Nanobody designs against D-ribose pyranase from Aeromonas salmonicida

Target sequence: MKRGVLLNAPLSALVAQMGHTDEITVCDAGLPIPAGPERIDLALMAGTPNLQTVLKALLTDLVVEKVIMASEIKLISPDTHQALLDQIETHSLEQGKPIAIEYCLHEEFKTRSRQSKAIVRSGEITPYANLILCAGVAF

Starting nanobody: QVQLQESGGGLVQPGGSLRLSCAASGDISRLYTVGWYRQSPGKQRELVATIVGGDRINHVYSVKGRFTISRENAKNAWYLQMNSLKPEDTGVYYCHAETRLYDSSWGQGTQVTVSS

In silico complex, binder last:
């Protein structure tokens, strides 16, 4: 079997192909997914897997330099927002490099997600629980 | 397929009040989030206030205590009562509605100008 935390074949292939500044969107169950990006649908049922579980699996093998979220998350889903900030901070410390956090309107977030290499759909049902990971370099 | 129409904008002196109204028509049965955004000159559009799931009300910190969002379900309308207006509240105010699947609808915007 594959060693380590990330076992999912499509996600493992995605992470291995990420170059500097390539983007991955990790989204809730409701985010519209456009044509263009590879659609990786992990949603099993409402709430499962949640966004933080999917993010944990991706971050185990990915260097991230920037995260983009919709600014609406701050007011509408503040507990989820704080949990994601904590998870990003933990990864920043683990990878030994800072992660910039950027916000834009959800309308702009949807447009930006069209440029992602892949969009990974979770079972998350909390409003605005979506983020774009921008890949860094390990060196 | 949701149409939104704002009204109630205008020119007001500092400390004054305005009430913005948003009327919704069309396929409104699936709306989940309703609210107000504003765009000040030279800035990005920002969320001001929202009602989520029909009953959860949120206001951004800069307007808390001065602005109040409300909804009148019988008229398919929501309102922004703006009291103690300041020059920094000047901008175009947009009403917004959205389904749980993020199908968004926007009004055309109404100008609010706070100036002596």
């Amino acid at each position: 079997m594959k060693r380590g935390v990330l076992l999912n074949a499509p996600l493992s292939a995605l992470v291995a192909q990420m170059g500097h500044t390539d983007e991955i969107t990790v989204c809730d169950a409701g985010l519209p997914i456009p044509a263009g990006p590879e659609r990786i649908d992990l949603a099993l049922m409402a709430g499962t897997p949640n966004l933080q579980t999917v993010l944990k699996a991706l971050l185990t093998d990915l260097v991230v330099e920037k995260v983009i979220m919709a600014s609406e998350i701050k007011l509408i889903s503040p507990d989820t927002h704080q949990a994601l900030l904590d998870q990003i901070e933990t990864h920043s410390l683990e990878q030994g490099k800072p992660i910039a956090i950027e916000y834009c309107l959800h309308e702009e977030f949807k447009t930006r997600s069209r440029q992602s290499k892949a969009i990974v759909r979770s079972g998350e049902i909390t409003p605005y629980a979506n983020l774009i990971l921008c890949a860094g370099v390990a060196f | 397929q949701v149409q939104l129409q704002e009204s109630g904008g205008g020119l007001v002196q500092p400390g004054g009040s305005l009430r913005l109204s948003c009327a919704a028509s069309g396929d409104i049965s699936r709306l989940y989030t309703v609210g107000w955004y504003r765009q000040s000159p030279g800035k990005q559009r920002e969320l001001v206030a929202t009602i989520v799931g029909g009953d959860r009300i949120n206001h951004v910190y800069s307007v808390k205590g001065r602005f109040t969002i409300s909804r009148e379900n019988a008229k398919n309308a929501w309102y922004l009562q703006m009291n103690s207006l300041k020059p920094e509240d000047t901008g175009v105010y947009y009403c917004h509605a959205e389904t749980r699947l993020y199908d968004s609808s926007w009004g055309q915007g109404t100008q609010v100008t706070v100036s002596s």

The site combined helical residues of the target (E72, L75, I76, H106, E107, K110) with loops around D28 to P32 and I125 to N130. The nanobody's framework and CDR2 lay against E72, L75 and I76, while its CDR3 reached the loops, H106, E107 and K110. All structures and binding changes were computed, and none was measured in the lab.

Each design was made from, and compared with, the best one so far, called the template. Replacements always refer to the nanobody, which is numbered sequentially.

Introducing L101→V in CDR3 improved predicted binding. Leucine had only grazed the target's G30 and P32, and the shorter valine did the same, so these contacts did not explain the gain. V101 entered the template.

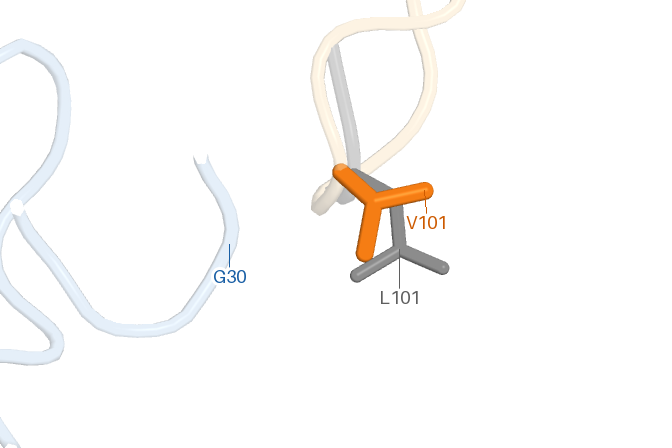
L101→V beside target G30, with the old side chain gray, the new one orange and the target blue. Each close-up shows one of several predicted models, with close polar atoms joined by dashes; some don't hold up in repeat predictions, and the text doesn't count them.

With Y32→M in CDR1, predicted binding fell. Tyrosine had brushed the target's P127, whereas methionine found no steady partner. Hydrogen bonds from the nanobody's R100 to the target's I125 backbone and from its Y102 to the target's N130 also disappeared, suggesting that the ring had helped position CDR3 in this template. Y32 was kept.

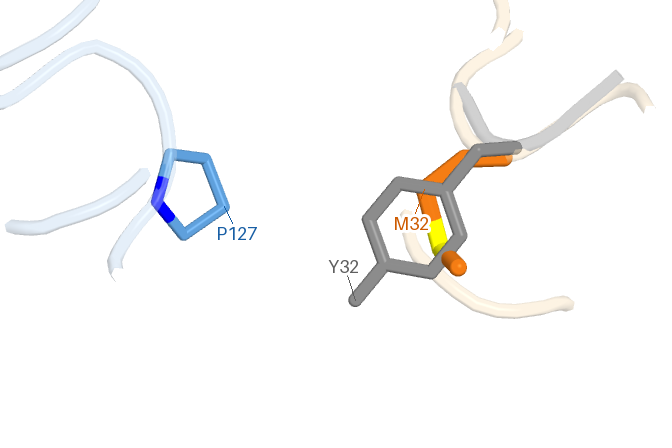
Y32→M near target P127.

For T50→N and H59→Y in CDR2, with V101→M in CDR3, the computed verdict was a large loss. T50 had packed against the target's I76, while H59 lightly touched L75 and V101 skirted G30 and P32. A polar amide may have suited isoleucine poorly, but the variant could not be placed reliably and the three effects could not be separated. The template stood.

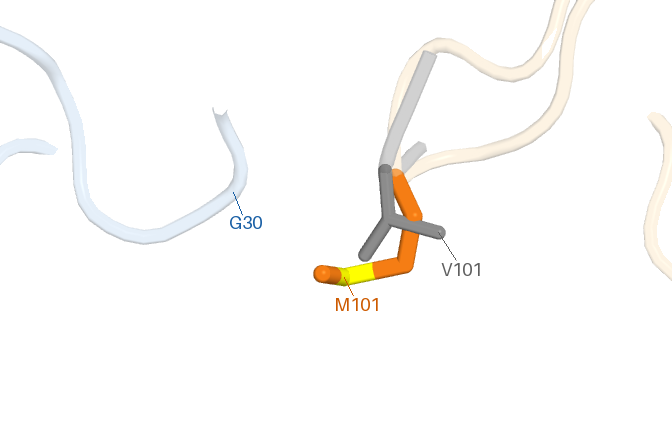
V101→M near target G30, with the variant laid onto the template's pose.

Swapping V101→L, Y102→F and S104→L into CDR3 gave a far weaker predicted binder, without a dependable pose. In the template, Y102 packed against the target's D28, G30, L31, P32, H106 and Y128. Its side chain hydrogen-bonded to D28, N130 and the Y128 backbone, and its own backbone to K110. The nanobody's S104 bonded to the target's E107. Since L101 merely restored the starting residue, the removal of the two hydroxyls was the likelier cause. None of these replacements was kept.

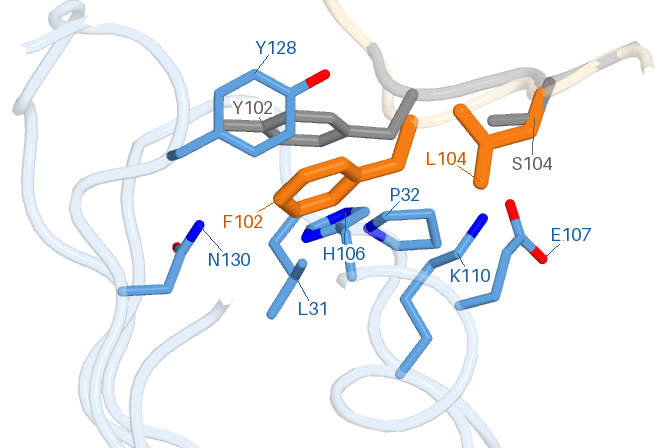
Y102→F and S104→L laid onto the template's pose, among target L31, P32, H106, E107, K110, Y128 and N130.

Introducing T33→W in CDR1 and H59→W in CDR2 brought a steep decline in predicted binding. The original residues had made only glancing contact with the target's I76 and L75, respectively. There may have been no room for one or both indole rings, though the model was too uncertain to show this. The pair was dropped.

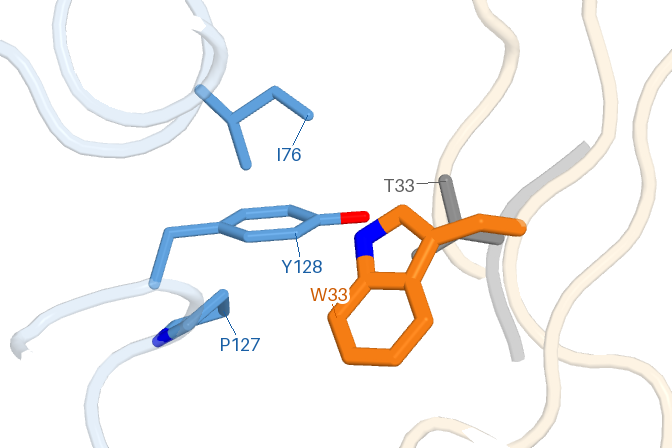
T33→W near target I76, P127 and Y128.

With V101→L and D103→G in CDR3, predicted binding fell sharply and no reliable complex emerged. V101 had sat at the edge of the target's G30 and P32, and D103 had no consistent target contact. The variant was simply the starting nanobody with G103, which pointed to the glycine. Its flexibility may have loosened the loop carrying Y102 and S104, so that a residue without contacts still mattered. The template was unchanged.

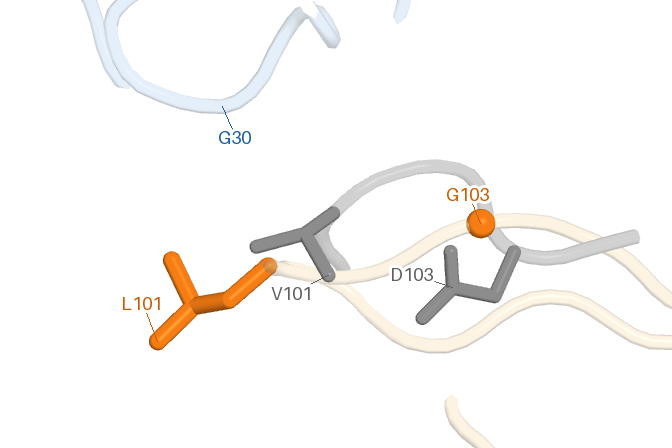
V101→L and D103→G, with target G30.

For R56→I and N58→W in CDR2, with E98→M in CDR3, the prediction was a heavy loss. In this template R56 had lightly touched the target's I76 and P127, N58 had packed on L75, and E98 had hydrogen-bonded to Y128. All three became hydrophobic, and methionine was a poor substitute for a carboxylate as a hydrogen-bond acceptor. With no trustworthy pose, no single replacement could be blamed, and all were discarded.

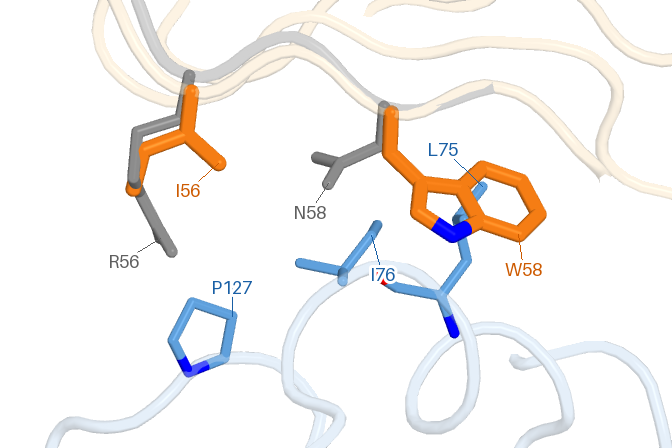
R56→I and N58→W laid onto the template's pose, near target L75, I76 and P127.

Swapping Y102→Q and S104→A into CDR3 left a much weaker predicted binder that could not be positioned with confidence. Glutamine could still form hydrogen bonds, but lacked the ring that had lain against the target's L31, P32 and H106. Alanine had no hydroxyl to offer the target's E107. Either loss may have contributed, and the template was retained.

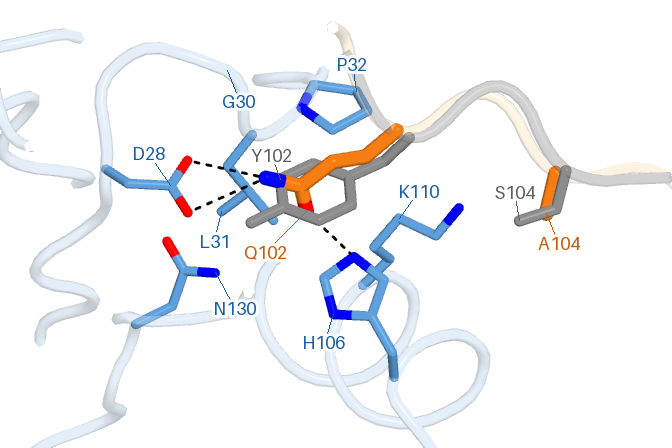
Y102→Q and S104→A with target D28, G30, L31, P32, H106, K110 and N130.

Introducing V101→F and Y102→D in CDR3 produced a large drop in predicted binding, with the pose unresolved. Aspartate gave up tyrosine's packing and would have brought a negative charge toward the target's D28. Phenylalanine added bulk where valine had just reached the target's G30 and P32. Both were plausible causes, and neither was carried forward.

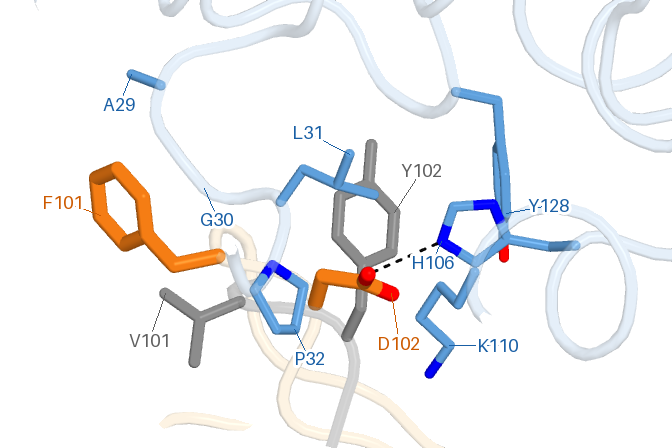
Y102→D and V101→F with target A29, G30, L31, P32, H106, K110 and Y128.

With V34→T in CDR1 and N58→L in CDR2, predicted binding rose. N58 had packed on the target's L75 alone, whereas leucine reached both L75 and I76, a natural match of aliphatic side chains. Position 34 made no steady target contact before or after, and the framework's L47 lost its packing on the target's E72. Better coverage of the hydrophobic patch was a reasonable explanation, although L58 was never tested alone. Both replacements joined the template.

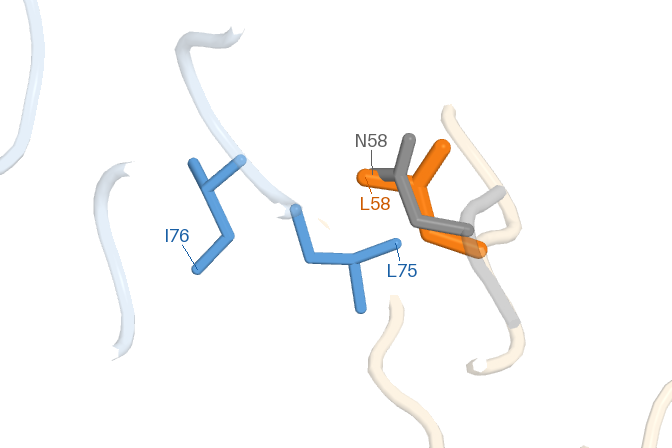
N58→L beside target L75 and I76.

For Y102→K and S104→A in CDR3, the computed result was a large loss, with no credible pose. Lysine might have paired with the target's D28, but it lacked tyrosine's flat packing surface and would have been near the target's K110, another positive charge. Alanine again removed the hydroxyl that bonded to E107, so the two effects were confounded. The template kept Y102 and S104.

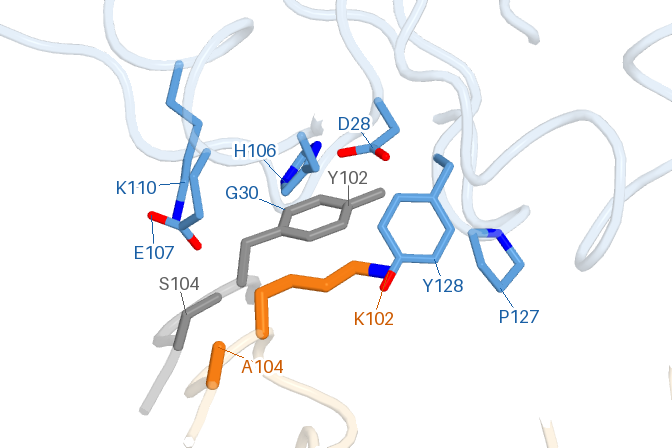
Y102→K and S104→A with target D28, G30, H106, E107, K110, P127 and Y128.

Swapping in Y32→M in CDR1, T50→Y in CDR2 and V101→W in CDR3 gave a far weaker predicted binder. T50 had already been packed against the target's I76, while Y32 grazed P127 and V101 grazed G30 and P32. The new rings at 50 and 101 may have crowded the interface, but no dependable structure was available to check. The set was dropped.

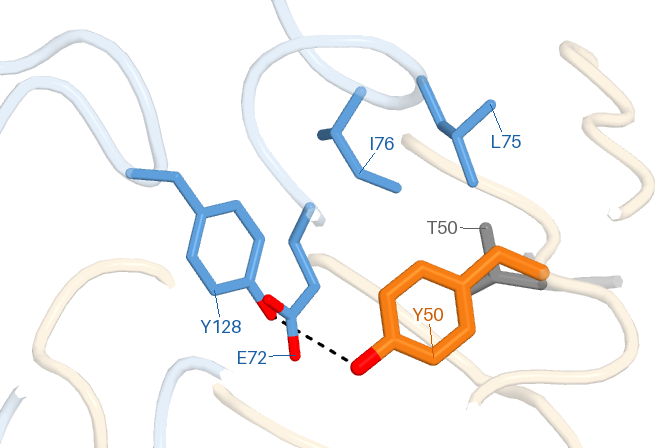
T50→Y near target E72, L75, I76 and Y128.

Introducing Y32→M in CDR1, I57→K in CDR2 and V101→T in CDR3 improved predicted binding. This time methionine packed on the target's P127 and Y128, ring surfaces that suit a flexible nonpolar chain. The nanobody's E98 also gained packing on Y128, while its framework R45 lost packing on the target's L105. Position 57 still had no steady target contact, and T101 touched G30 and P32 as lightly as valine had. Because M32 alone had lowered predicted binding in an earlier template, its value apparently depended on the surrounding sequence, and no replacement could take sole credit. All three entered the template.

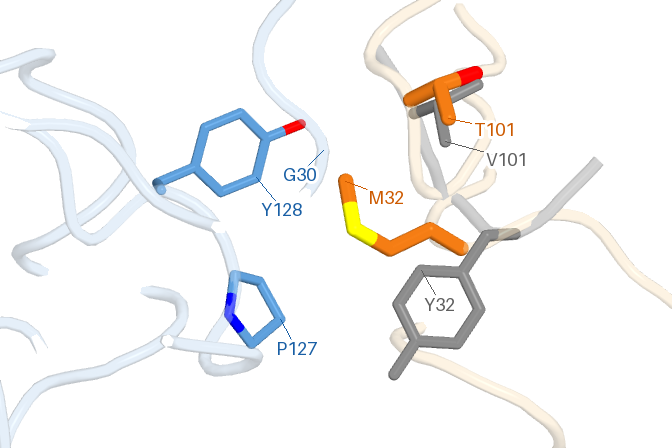
Y32→M and V101→T with target G30, P127 and Y128.

With E98→F alone in CDR3, predicted binding fell steeply and the pose became unreliable. E98 had hydrogen-bonded to and packed on the target's Y128, despite lying near the like-charged E107. Phenylalanine removed that charge conflict, but it could not form the bond and added a rigid ring, and these costs apparently outweighed any relief. E98 stayed.

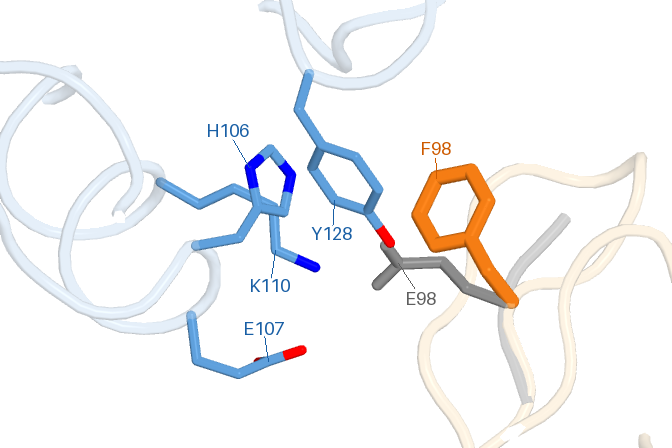
E98→F laid onto the template's pose, near target H106, E107, K110 and Y128.

For T33→V in CDR1, with Y102→E and S104→H in CDR3, the predicted verdict was a large loss. E102 formed a salt bridge with the target's K110 and a hydrogen bond to H106, and kept the packing on P32 and the backbone bond to K110. However, tyrosine's contacts with D28, G30, L31, Y128 and N130 were gone. H104 packed on the target's E107 and bonded to K110, while the framework's W106 gained a bond to E107 and R45 regained L105. V33 brushed only the target's Y128, where threonine had also touched I76, and the nanobody's M32 lost its packing on P127 and Y128. The new contacts seemingly could not make up for the lost hold on the target's loops, and the template stood.

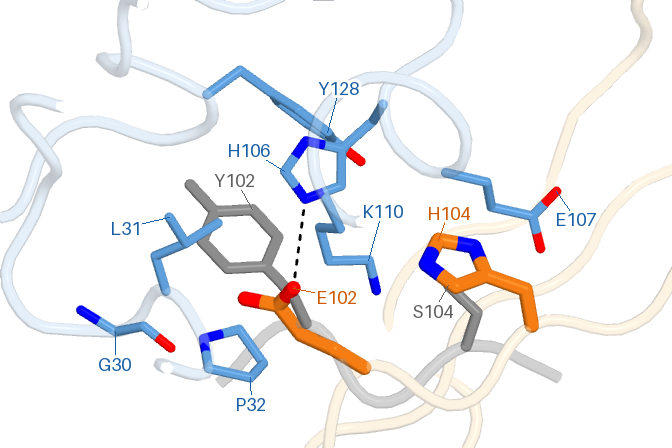
Y102→E and S104→H with target G30, L31, P32, H106, E107, K110 and Y128.

The best design overall differed from the start by Y32→M, V34→T, I57→K, N58→L and L101→T. It was predicted to bind far better than the starting nanobody, with a confidently modelled interface.

Final nanobody: QVQLQESGGGLVQPGGSLRLSCAASGDISRLMTTGWYRQSPGKQRELVATIVGGDRKLHVYSVKGRFTISRENAKNAWYLQMNSLKPEDTGVYYCHAETRTYDSSWGQGTQVTVSS

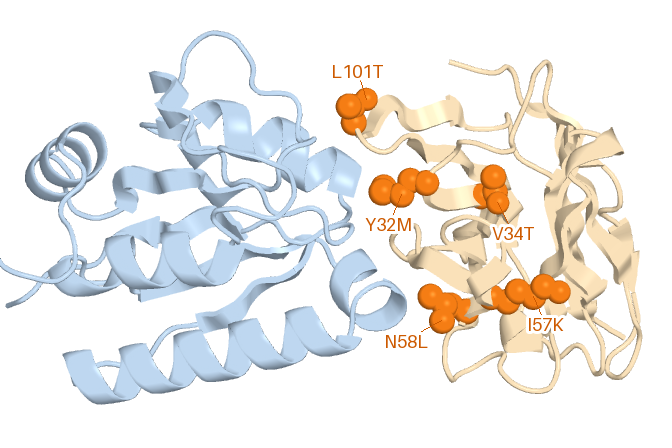
The whole final complex, with the target pale blue, the nanobody pale orange and side chains that differ from the start as orange spheres.

Against this target, the predictions favored tyrosine at nanobody position 102, where one side chain packed among the target's L31, P32, H106 and Y128 and bonded to D28 and N130. Every design that replaced it fared far worse, although each carried other changes. They also favored glutamate at 98 as a partner for the target's Y128, and the small hydroxyl of S104 facing E107. The target's L75 and I76 were best covered by the modest, largely aliphatic side chains of L47, T50, V52 and L58, with R56 bonding to the I76 backbone. In the framework, Y37 held the target's E72 and L105, and W106 lay against E107.

The predictions further favored a small, branched residue at nanobody position 101, while methionine at 32 suited the target's P127 and Y128 only in some sequence contexts. They argued against phenylalanine at 98 and glycine at 103. Less certainly, since the evidence came from combined replacements, they discouraged large aromatic residues at 33, 50, 58, 59 and 101, and trading the ring at 102 for a charge.